Scientist: The target is chicken osteoclast-stimulating factor 1: MSKPPPKPAKPGQVKVFRALYTFEPRTPDELYFEEGDIIYISDMSDTNWWKGTCKGRTGLIPSNYVAEQAESIDNPLHEAAKRGNLSWLRECLDNQVGVNGLDKAGNTALYWACHGGHKDIVDVLFTQANLELNQQNKLGDTALHAAAWKGYADIVEMLLAKGARTDLKNNEKKLALDMATNAACASLLKKKQTAGTARTFK

The starting nanobody, numbered sequentially along its chain, is: EVQLVESGGGLVQPGGSLTLSCAASGFTFSTYAMAWYRQAPGKKRELVAAIRSAGTTYYMDSVKGRFTISRDNAKNSVYLQMNSLRAEDTAVYYCARFVPPGLGEDSWGQGTLVTVSS

Backbone model:
């Protein structure tokens, strides 16, 4: 059984804020935004003028409109995944929000997509080359555990095809197979688990 | 304390050139955008040119193509090369950090007078 990956560091993580005020640019390189807009900040090296993206447009953002008065959005990719909001999920990824970030419970966005049965979200997450398939949350559950428990056989099949581990036990010593709530999920997991186990012993 | 010291102003004929300099101290110069402002008698202070910490520049329309702003982070200095000077360029020129709206003016030096006259 491989070690779970260490919790991802968030190096270079894009900071996400909701603007509290409308900003009118004074120069062409400054970015117009309105109160309530979601702003993705990628560079804070200038004290007062941060590089950011809003509604697909990139430019300089006054730091006092987001650092002092803007509300920070923790885990925006997770919220998009939970809600099945595909357009917001794509926006987060396009603005380089980290795909493997962990919420307070230790869950990834992939976990929430699988928990909620959101195939379209899972498909988009699978396009990310650095996606962590096997992250165990604070209960030891993986996205595969969630899909099996929630009975989403189509998502179980997608995860297995992508190479999700079937041998990881949660804190109750349960495999994803042990949590399967319908015959389709159990069948998919039994077939993959047995084939993998035979090869490992040989 | 923040200090900004402008120099290089003077009397020049129309079509002439001047180089303004600004020596900065009391802050981490390399992380701040810098600007030149000017104020003619009876007029409001206006932004002439700005240079970001990364080197990207901005110019007001009336000086574009005639003025060049530059910075030297090793010397904590900002420069304004002014060419093809016109009478309407007559003003006191101030160097300042280029700050967002709502922070107000940060610090100003005494300025340097540029007079363009026959």
């Amino acid at each position: 059984m491989s070690k779970p990956p260490p919790k991802p560091a968030k190096p270079g993580q894009v900071k996400v804020f909701r603007a509290l005020y409308t900003f009118e640019p004074r120069t062409p390189d400054e970015l117009y935004f309105e109160e309530g807009d979601i702003i993705y900040i990628s560079d804070m090296s200038d004290t007062n003028w941060w590089k950011g993206t809003c509604k697909g447009r990139t430019g300089l953002i006054p730091s006092n409109y987001v650092a002092e008065q803007a509300e920070s959005i923790d885990n925006p990719l997770h919220e998009a995944a939970k809600r099945g909001n595909l357009s917001w999920l794509r926006e987060c990824l396009d603005n380089q929000v980290g795909v493997n970030g962990l919420d307070k419970a230790g869950n990834t966005a992939l976990y929430w997509a699988c928990h909620g049965g959101h195939k379209d979200i899972v498909d988009v997450l699978f396009t990310q080359a650095n996606l962590e398939l096997n992250q165990q949350n604070k209960l030891g559950d993986t996205a595969l555990h969630a899909a099996a428990w929630k009975g989403y056989a189509d998502i179980v099949e997608m995860l297995l095809a992508k190479g999700a581990r079937t041998d990881l036990k949660n804190n109750e010593k349960k495999l994803a197979l042990d949590m399967a709530t319908n015959a389709a999920c159990a069948s998919l997991l039994k077939k993959k688990q047995t084939a993998g186990t035979a090869r490992t012993f040989k | 304390e923040v200090q900004l010291v402008e120099s290089g102003g003077g009397l020049v004929q129309p079509g002439g050139s001047l180089t303004l300099s600004c020596a900065a101290s009391g802050f981490t110069f390399s992380t701040y955008a810098m600007a030149w402002y000017r104020q003619a008698p009876g007029k409001k202070r206006e932004l002439v040119a700005a240079i970001r910490s990364a080197g990207t520049t901005y110019y007001m329309d009336s000086v574009k193509g005639r003025f060049t702003i530059s910075r030297d982070n090793a010397k904590n200095s900002v420069y304004l090369q002014m060419n093809s000077l016109r009478a309407e360029d007559t003003a006191v020129y101030y160097c300042a950090r280029f700050v967002p709206p709502g922070l107000g003016e940060d610090s100003w030096g005494q300025g340097t007078l540029v007079t363009v006259s026959s």

Colleague: All structures and outcomes here are computed predictions, with no experimental measurement behind them.

Scientist: What do the nanobody mutations Thr31→Met and Val99→Tyr do?

Colleague: Thr31 hydrogen-bonds to target Thr47, and Val99's backbone to target Arg26. The pair is predicted to weaken binding. No reliable pose emerges, so neither mutation can be singled out.

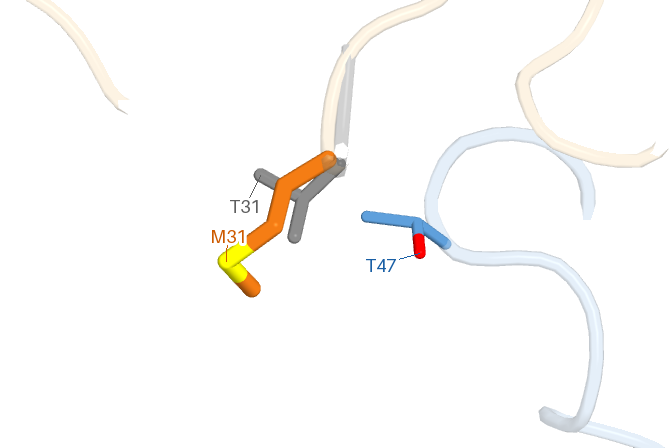
Thr31→Met beside target Thr47, with the old side chain gray, the new one orange and the target blue. Only one of the repeated predictions is pictured each time, with dashes for its possible hydrogen bonds; the text goes by what most predictions agree on, which may be fewer bonds.

Scientist: And Ser53→Tyr, in CDR2?

Colleague: Ser53 hydrogen-bonds to target Asp46. This mutation is expected to hurt. The binder's placement becomes uncertain, but a ring may be too bulky here.

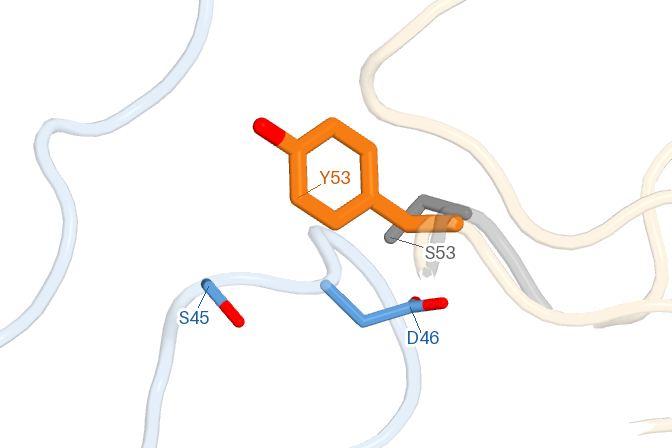
Ser53→Tyr with target Ser45 and Asp46.

Scientist: What about Pro100→Tyr, in CDR3?

Colleague: Pro100 rests against target Asn48, Trp49, Pro62 and Asn64. Predicted binding is about unchanged, with no dependable structure to explain why. Proline stays.

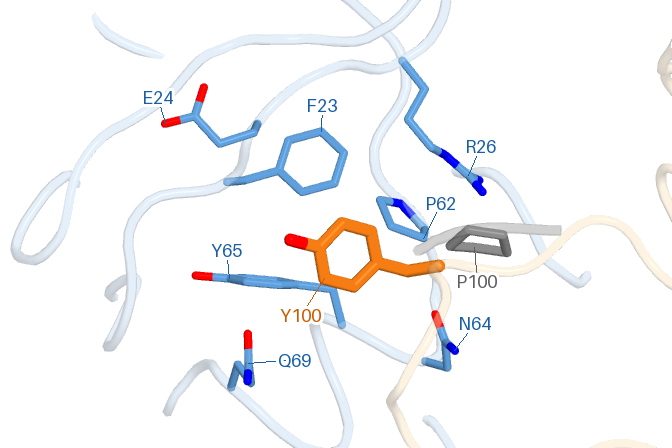
Pro100→Tyr among target residues including Pro62, Asn64 and Tyr65.

Scientist: Suppose we combine Phe29→Val, Thr31→Ser and Thr56→Ile.

Colleague: Phe29 has no lasting target contact, Thr31 bonds to target Thr47, and Thr56 grazes target Asp29. Weaker binding is predicted. The complex is too uncertain to reveal a cause.

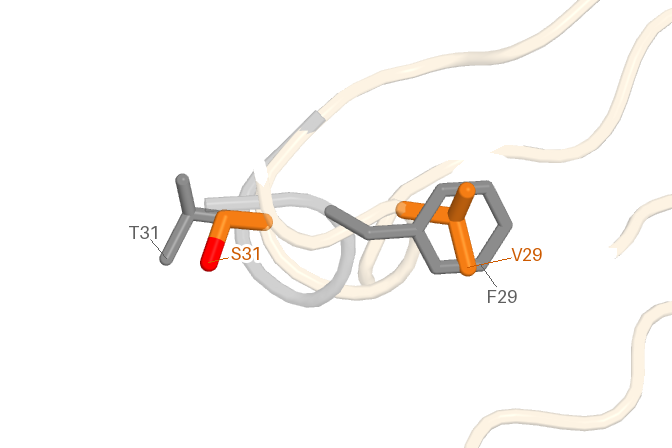
Thr31→Ser and Phe29→Val, with no target residue near enough to draw.

Scientist: How about Tyr32→His, Ser53→Tyr and Tyr58→Thr?

Colleague: Tyr32 leans on target Thr47, Ser53 bonds to target Asp46, and Tyr58 lies against target Thr27 and Pro28. Together the mutations are expected to hurt. The new contacts are unresolved, though Tyr53, unfavorable alone, may contribute.

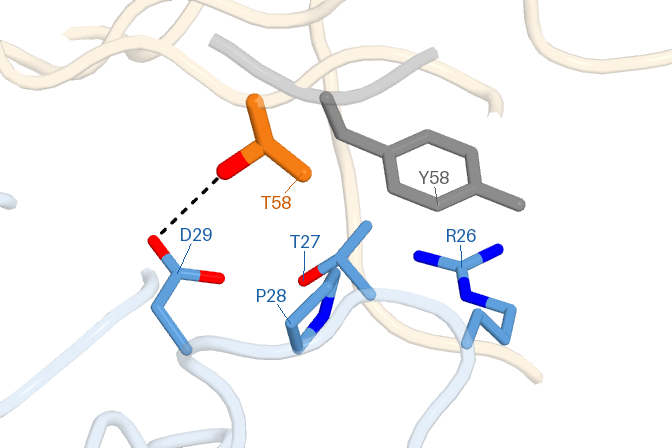
Tyr58→Thr near target Thr27 and Pro28.

Scientist: And Thr31→Leu, Phe98→Lys and Val99→Phe?

Colleague: Thr31 and Val99 bond to target Thr47 and Arg26, respectively. Phe98 touches target Arg26 and Thr27, and its backbone bonds to target Trp49. This variant is predicted to weaken binding. Without a trustworthy pose, repulsion between lysine and Arg26 is only a guess.

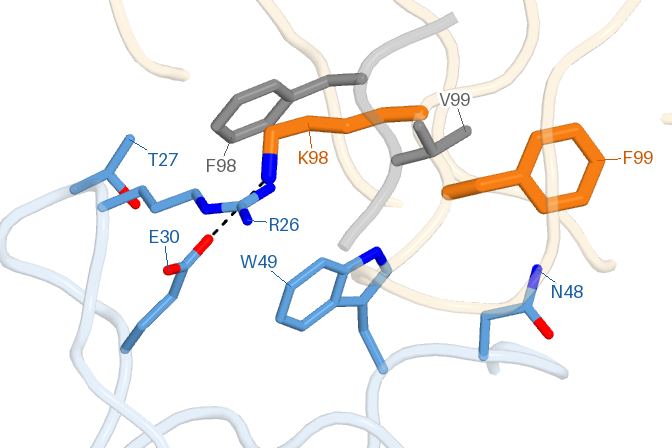
Phe98→Lys and Val99→Phe with target Arg26, Thr27 and Trp49.

Scientist: What happens with Tyr32→Asn, Arg52→Leu and Phe98→Glu?

Colleague: Tyr32 and Phe98 have the contacts just described. Arg52 forms salt bridges with target Asp29 and Glu30, hydrogen-bonds to Thr27, and touches Trp49 and Leu60. The combination is expected to hurt, so the starting nanobody remains the parent sequence. The geometry is unclear, but removing a positive charge and adding a negative one plausibly suits this acidic loop poorly.

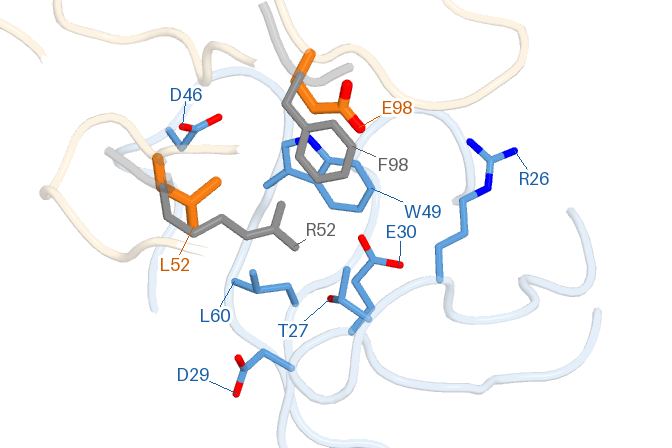
Arg52→Leu and Phe98→Glu near target Asp29, Glu30 and Trp49.

Scientist: What about Arg52→Tyr, Ala54→Thr and Phe98→Tyr?

Colleague: Arg52 holds those salt bridges, Phe98 lies against target Arg26 and Thr27, and Ala54 has no stable contact. This variant is predicted to strengthen binding greatly and becomes the parent sequence.

Tyr52 hydrogen-bonds to target Thr27 and Glu30 while resting on Trp49 and Leu60. Tyr98 hydrogen-bonds to target Arg26 and Glu30 and presses against Trp49. Thr54 still lacks a steady partner, while the backbones of binder Thr31 and Ser53 gain bonds to target Thr47 and Asp46, respectively. Tyrosine probably fits because its ring covers nonpolar surface while its hydroxyl serves the polar loop, though no single mutation can take the credit.

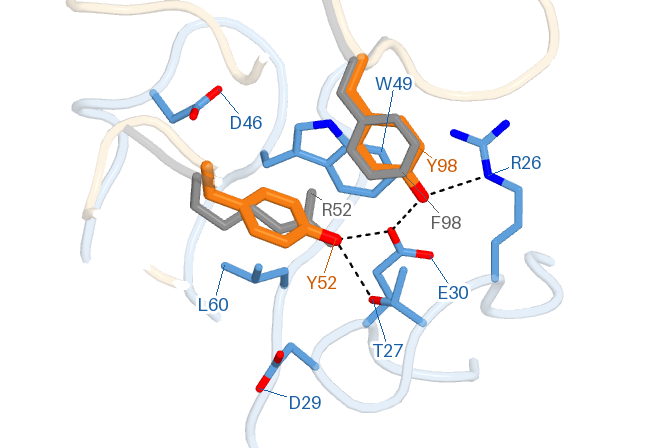
Arg52→Tyr and Phe98→Tyr with target Arg26, Thr27, Glu30, Trp49 and Leu60.

Scientist: From there, what do Tyr52→Arg, Leu103→Thr and Gly104→Ser do?

Colleague: Tyr52 bonds to target Thr27 and Glu30, Leu103 touches target Asn64, and Gly104 has no regular partner. The prediction is that they probably weaken binding, so they are dropped. Arg52 regains its salt bridges and Thr103 bonds to Asn64, but position 52 stops packing against target Trp49, and binder Ser53 loses contacts with target Asp46. Charge pairing may not make up for those losses.

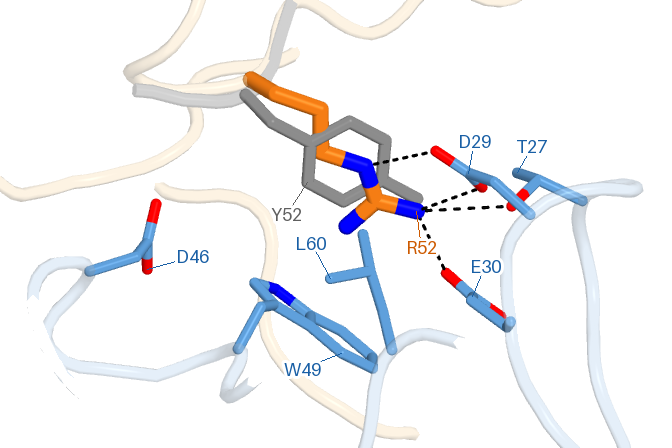
Tyr52→Arg near target Asp29, Glu30 and Trp49.

Scientist: And Val99→Leu with Leu103→Ala?

Colleague: Val99's backbone bonds to target Arg26, and Leu103 rests on target Asn64. Little difference in binding is expected, and the parent sequence stays. Leu99 keeps the backbone bond, while Ala103 only brushes target Asn48 and Asn64, suggesting that the long side chain at 103 is dispensable.

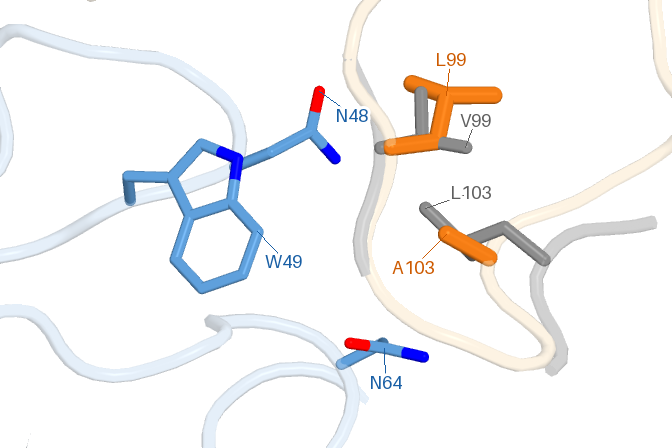
Val99→Leu and Leu103→Ala with target Asn48, Trp49 and Asn64.

Scientist: How does Thr56→Ile with Leu103→Ala fare?

Colleague: Thr56 skims target Asp29, and Leu103 contacts target Asn64. The pair is expected to help, and both mutations enter the parent sequence. Ile56 settles against Asp29, while Ala103 hardly reaches Asn64. Fuller packing by isoleucine is a plausible cause, but it is never tested alone, and it also appears in an earlier unfavorable combination.

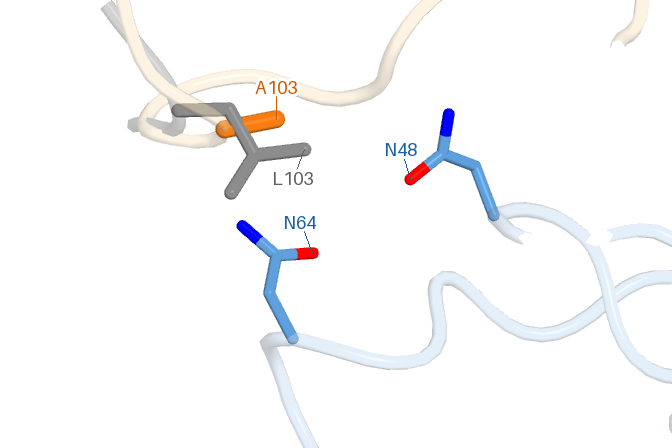
Leu103→Ala beside target Asn48 and Asn64.

Scientist: What does Tyr98→Val do?

Colleague: Tyr98 hydrogen-bonds to target Glu30 and meets target Trp49 through packing and a backbone bond. Binding is predicted to weaken sharply. No convincing pose remains, but valine has neither ring nor hydroxyl, so it probably cannot serve both partners.

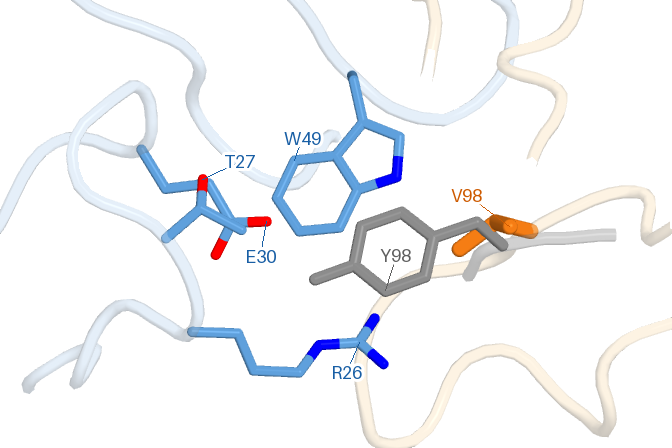
Tyr98→Val with target Arg26, Glu30 and Trp49.

Scientist: And Ala33→Asp, in CDR1?

Colleague: Ala33 lightly contacts target Asp46 and Trp49. The mutation is expected to hurt. Asp33 packs against Trp49 but brings its negative charge close to Asp46, which loses packing and a backbone bond with binder Ser53. Repulsion is the likely reason.

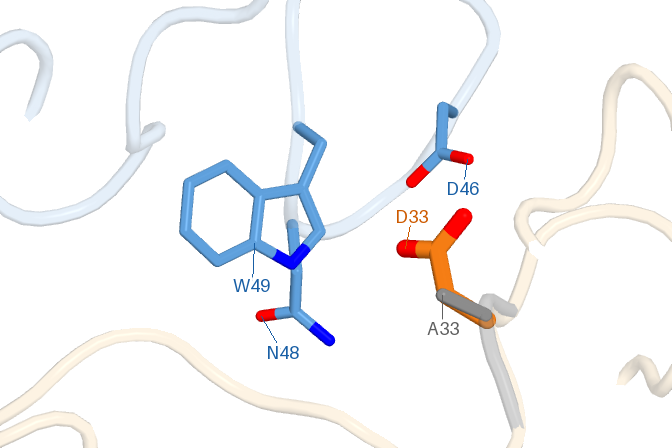
Ala33→Asp near target Asp46, Asn48 and Trp49.

Scientist: What about Thr31→Ser with Ser53→Gly?

Colleague: Thr31 bonds to target Thr47 and Ser53 to target Asp46, each through backbone and side chain. Predicted binding holds roughly level, so neither mutation is kept. The side-chain bonds disappear while the backbone bonds persist, which suggests the latter matter more.

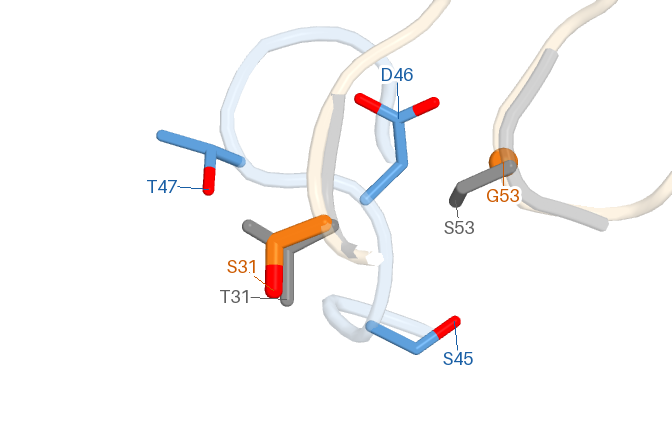
Thr31→Ser and Ser53→Gly with target Ser45, Asp46 and Thr47.

Scientist: And Ser53→Ala?

Colleague: Ser53 sits against target Asp46 and makes those two hydrogen bonds. Alanine is expected to help slightly and joins the parent sequence. It retains the packing and the backbone bond, so the hydroxyl seems unnecessary, although the contacts don't explain the small gain.

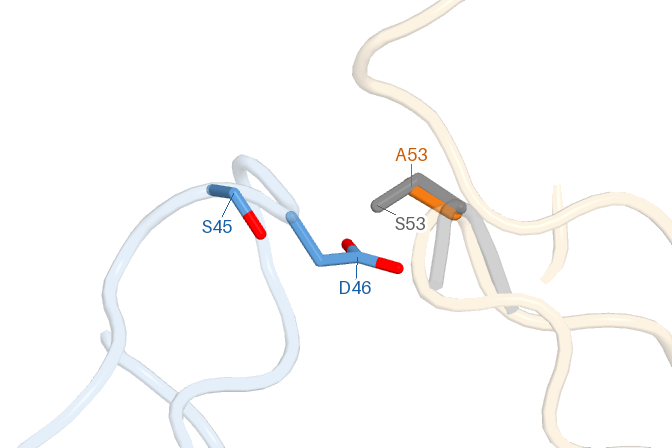
Ser53→Ala beside target Ser45 and Asp46.

Scientist: What happens with Ala53→Pro?

Colleague: Ala53 touches target Asp46 and bonds to it through the backbone. Much weaker binding is predicted. Pro53 still touches Asp46, but the bond is gone, probably because proline has no amide hydrogen to donate. Binder Thr31, Tyr52 and Ile56 also each lose a contact, with target Thr47, Thr27 and Leu60, respectively.

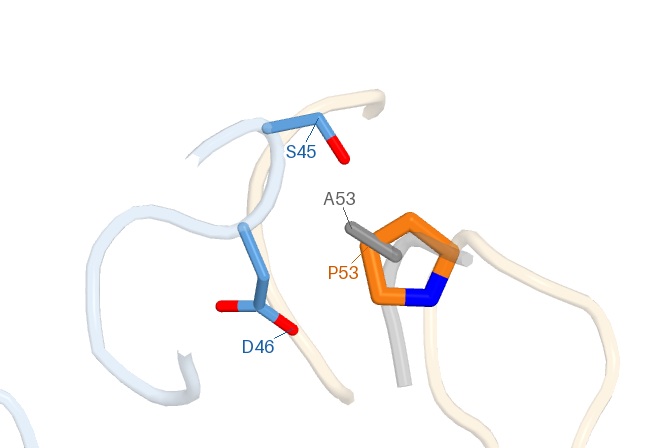
Ala53→Pro beside target Ser45 and Asp46.

Scientist: Which design comes out best overall?

Colleague: The one carrying Arg52→Tyr, Ser53→Ala, Ala54→Thr, Thr56→Ile, Phe98→Tyr and Leu103→Ala. It is predicted to bind far better than the start, with moderate confidence in the modelled interface. Its sequence is: EVQLVESGGGLVQPGGSLTLSCAASGFTFSTYAMAWYRQAPGKKRELVAAIYATGITYYMDSVKGRFTISRDNAKNSVYLQMNSLRAEDTAVYYCARYVPPGAGEDSWGQGTLVTVSS

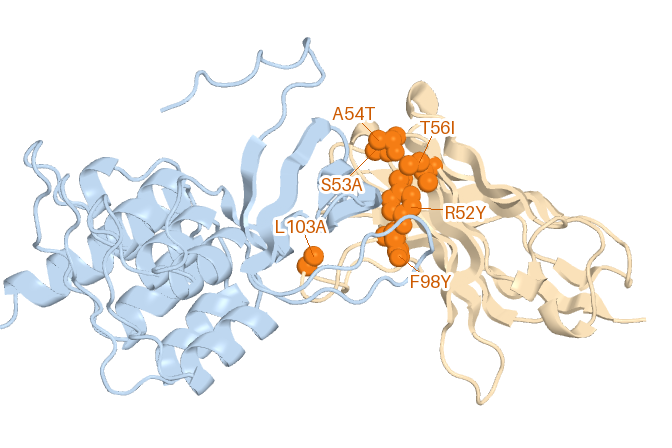
The final complex, with the target pale blue, the binder pale orange and the mutated side chains as orange spheres.

Scientist: So what does this target want from a binder?

Colleague: The predictions favor tyrosines at binder positions 52 and 98, both packing against target Trp49 and hydrogen-bonding to target Glu30. They favor a small residue at 53 whose backbone can bond to target Asp46, and possibly isoleucine at 56, against target Asp29 and Leu60.

Around that core, binder Thr31 and Tyr32 hold target Thr47, Tyr58 covers target Thr27 and Pro28, and Val99's backbone bonds to target Arg26. Binder Pro100 and Pro101 lie along target Trp49, Pro62, Asn64 and Tyr65, while position 103 appears to need little bulk.

The predictions argue against proline or a large ring at 53, a negative charge at 33 beside target Asp46, and a short aliphatic side chain such as valine at 98.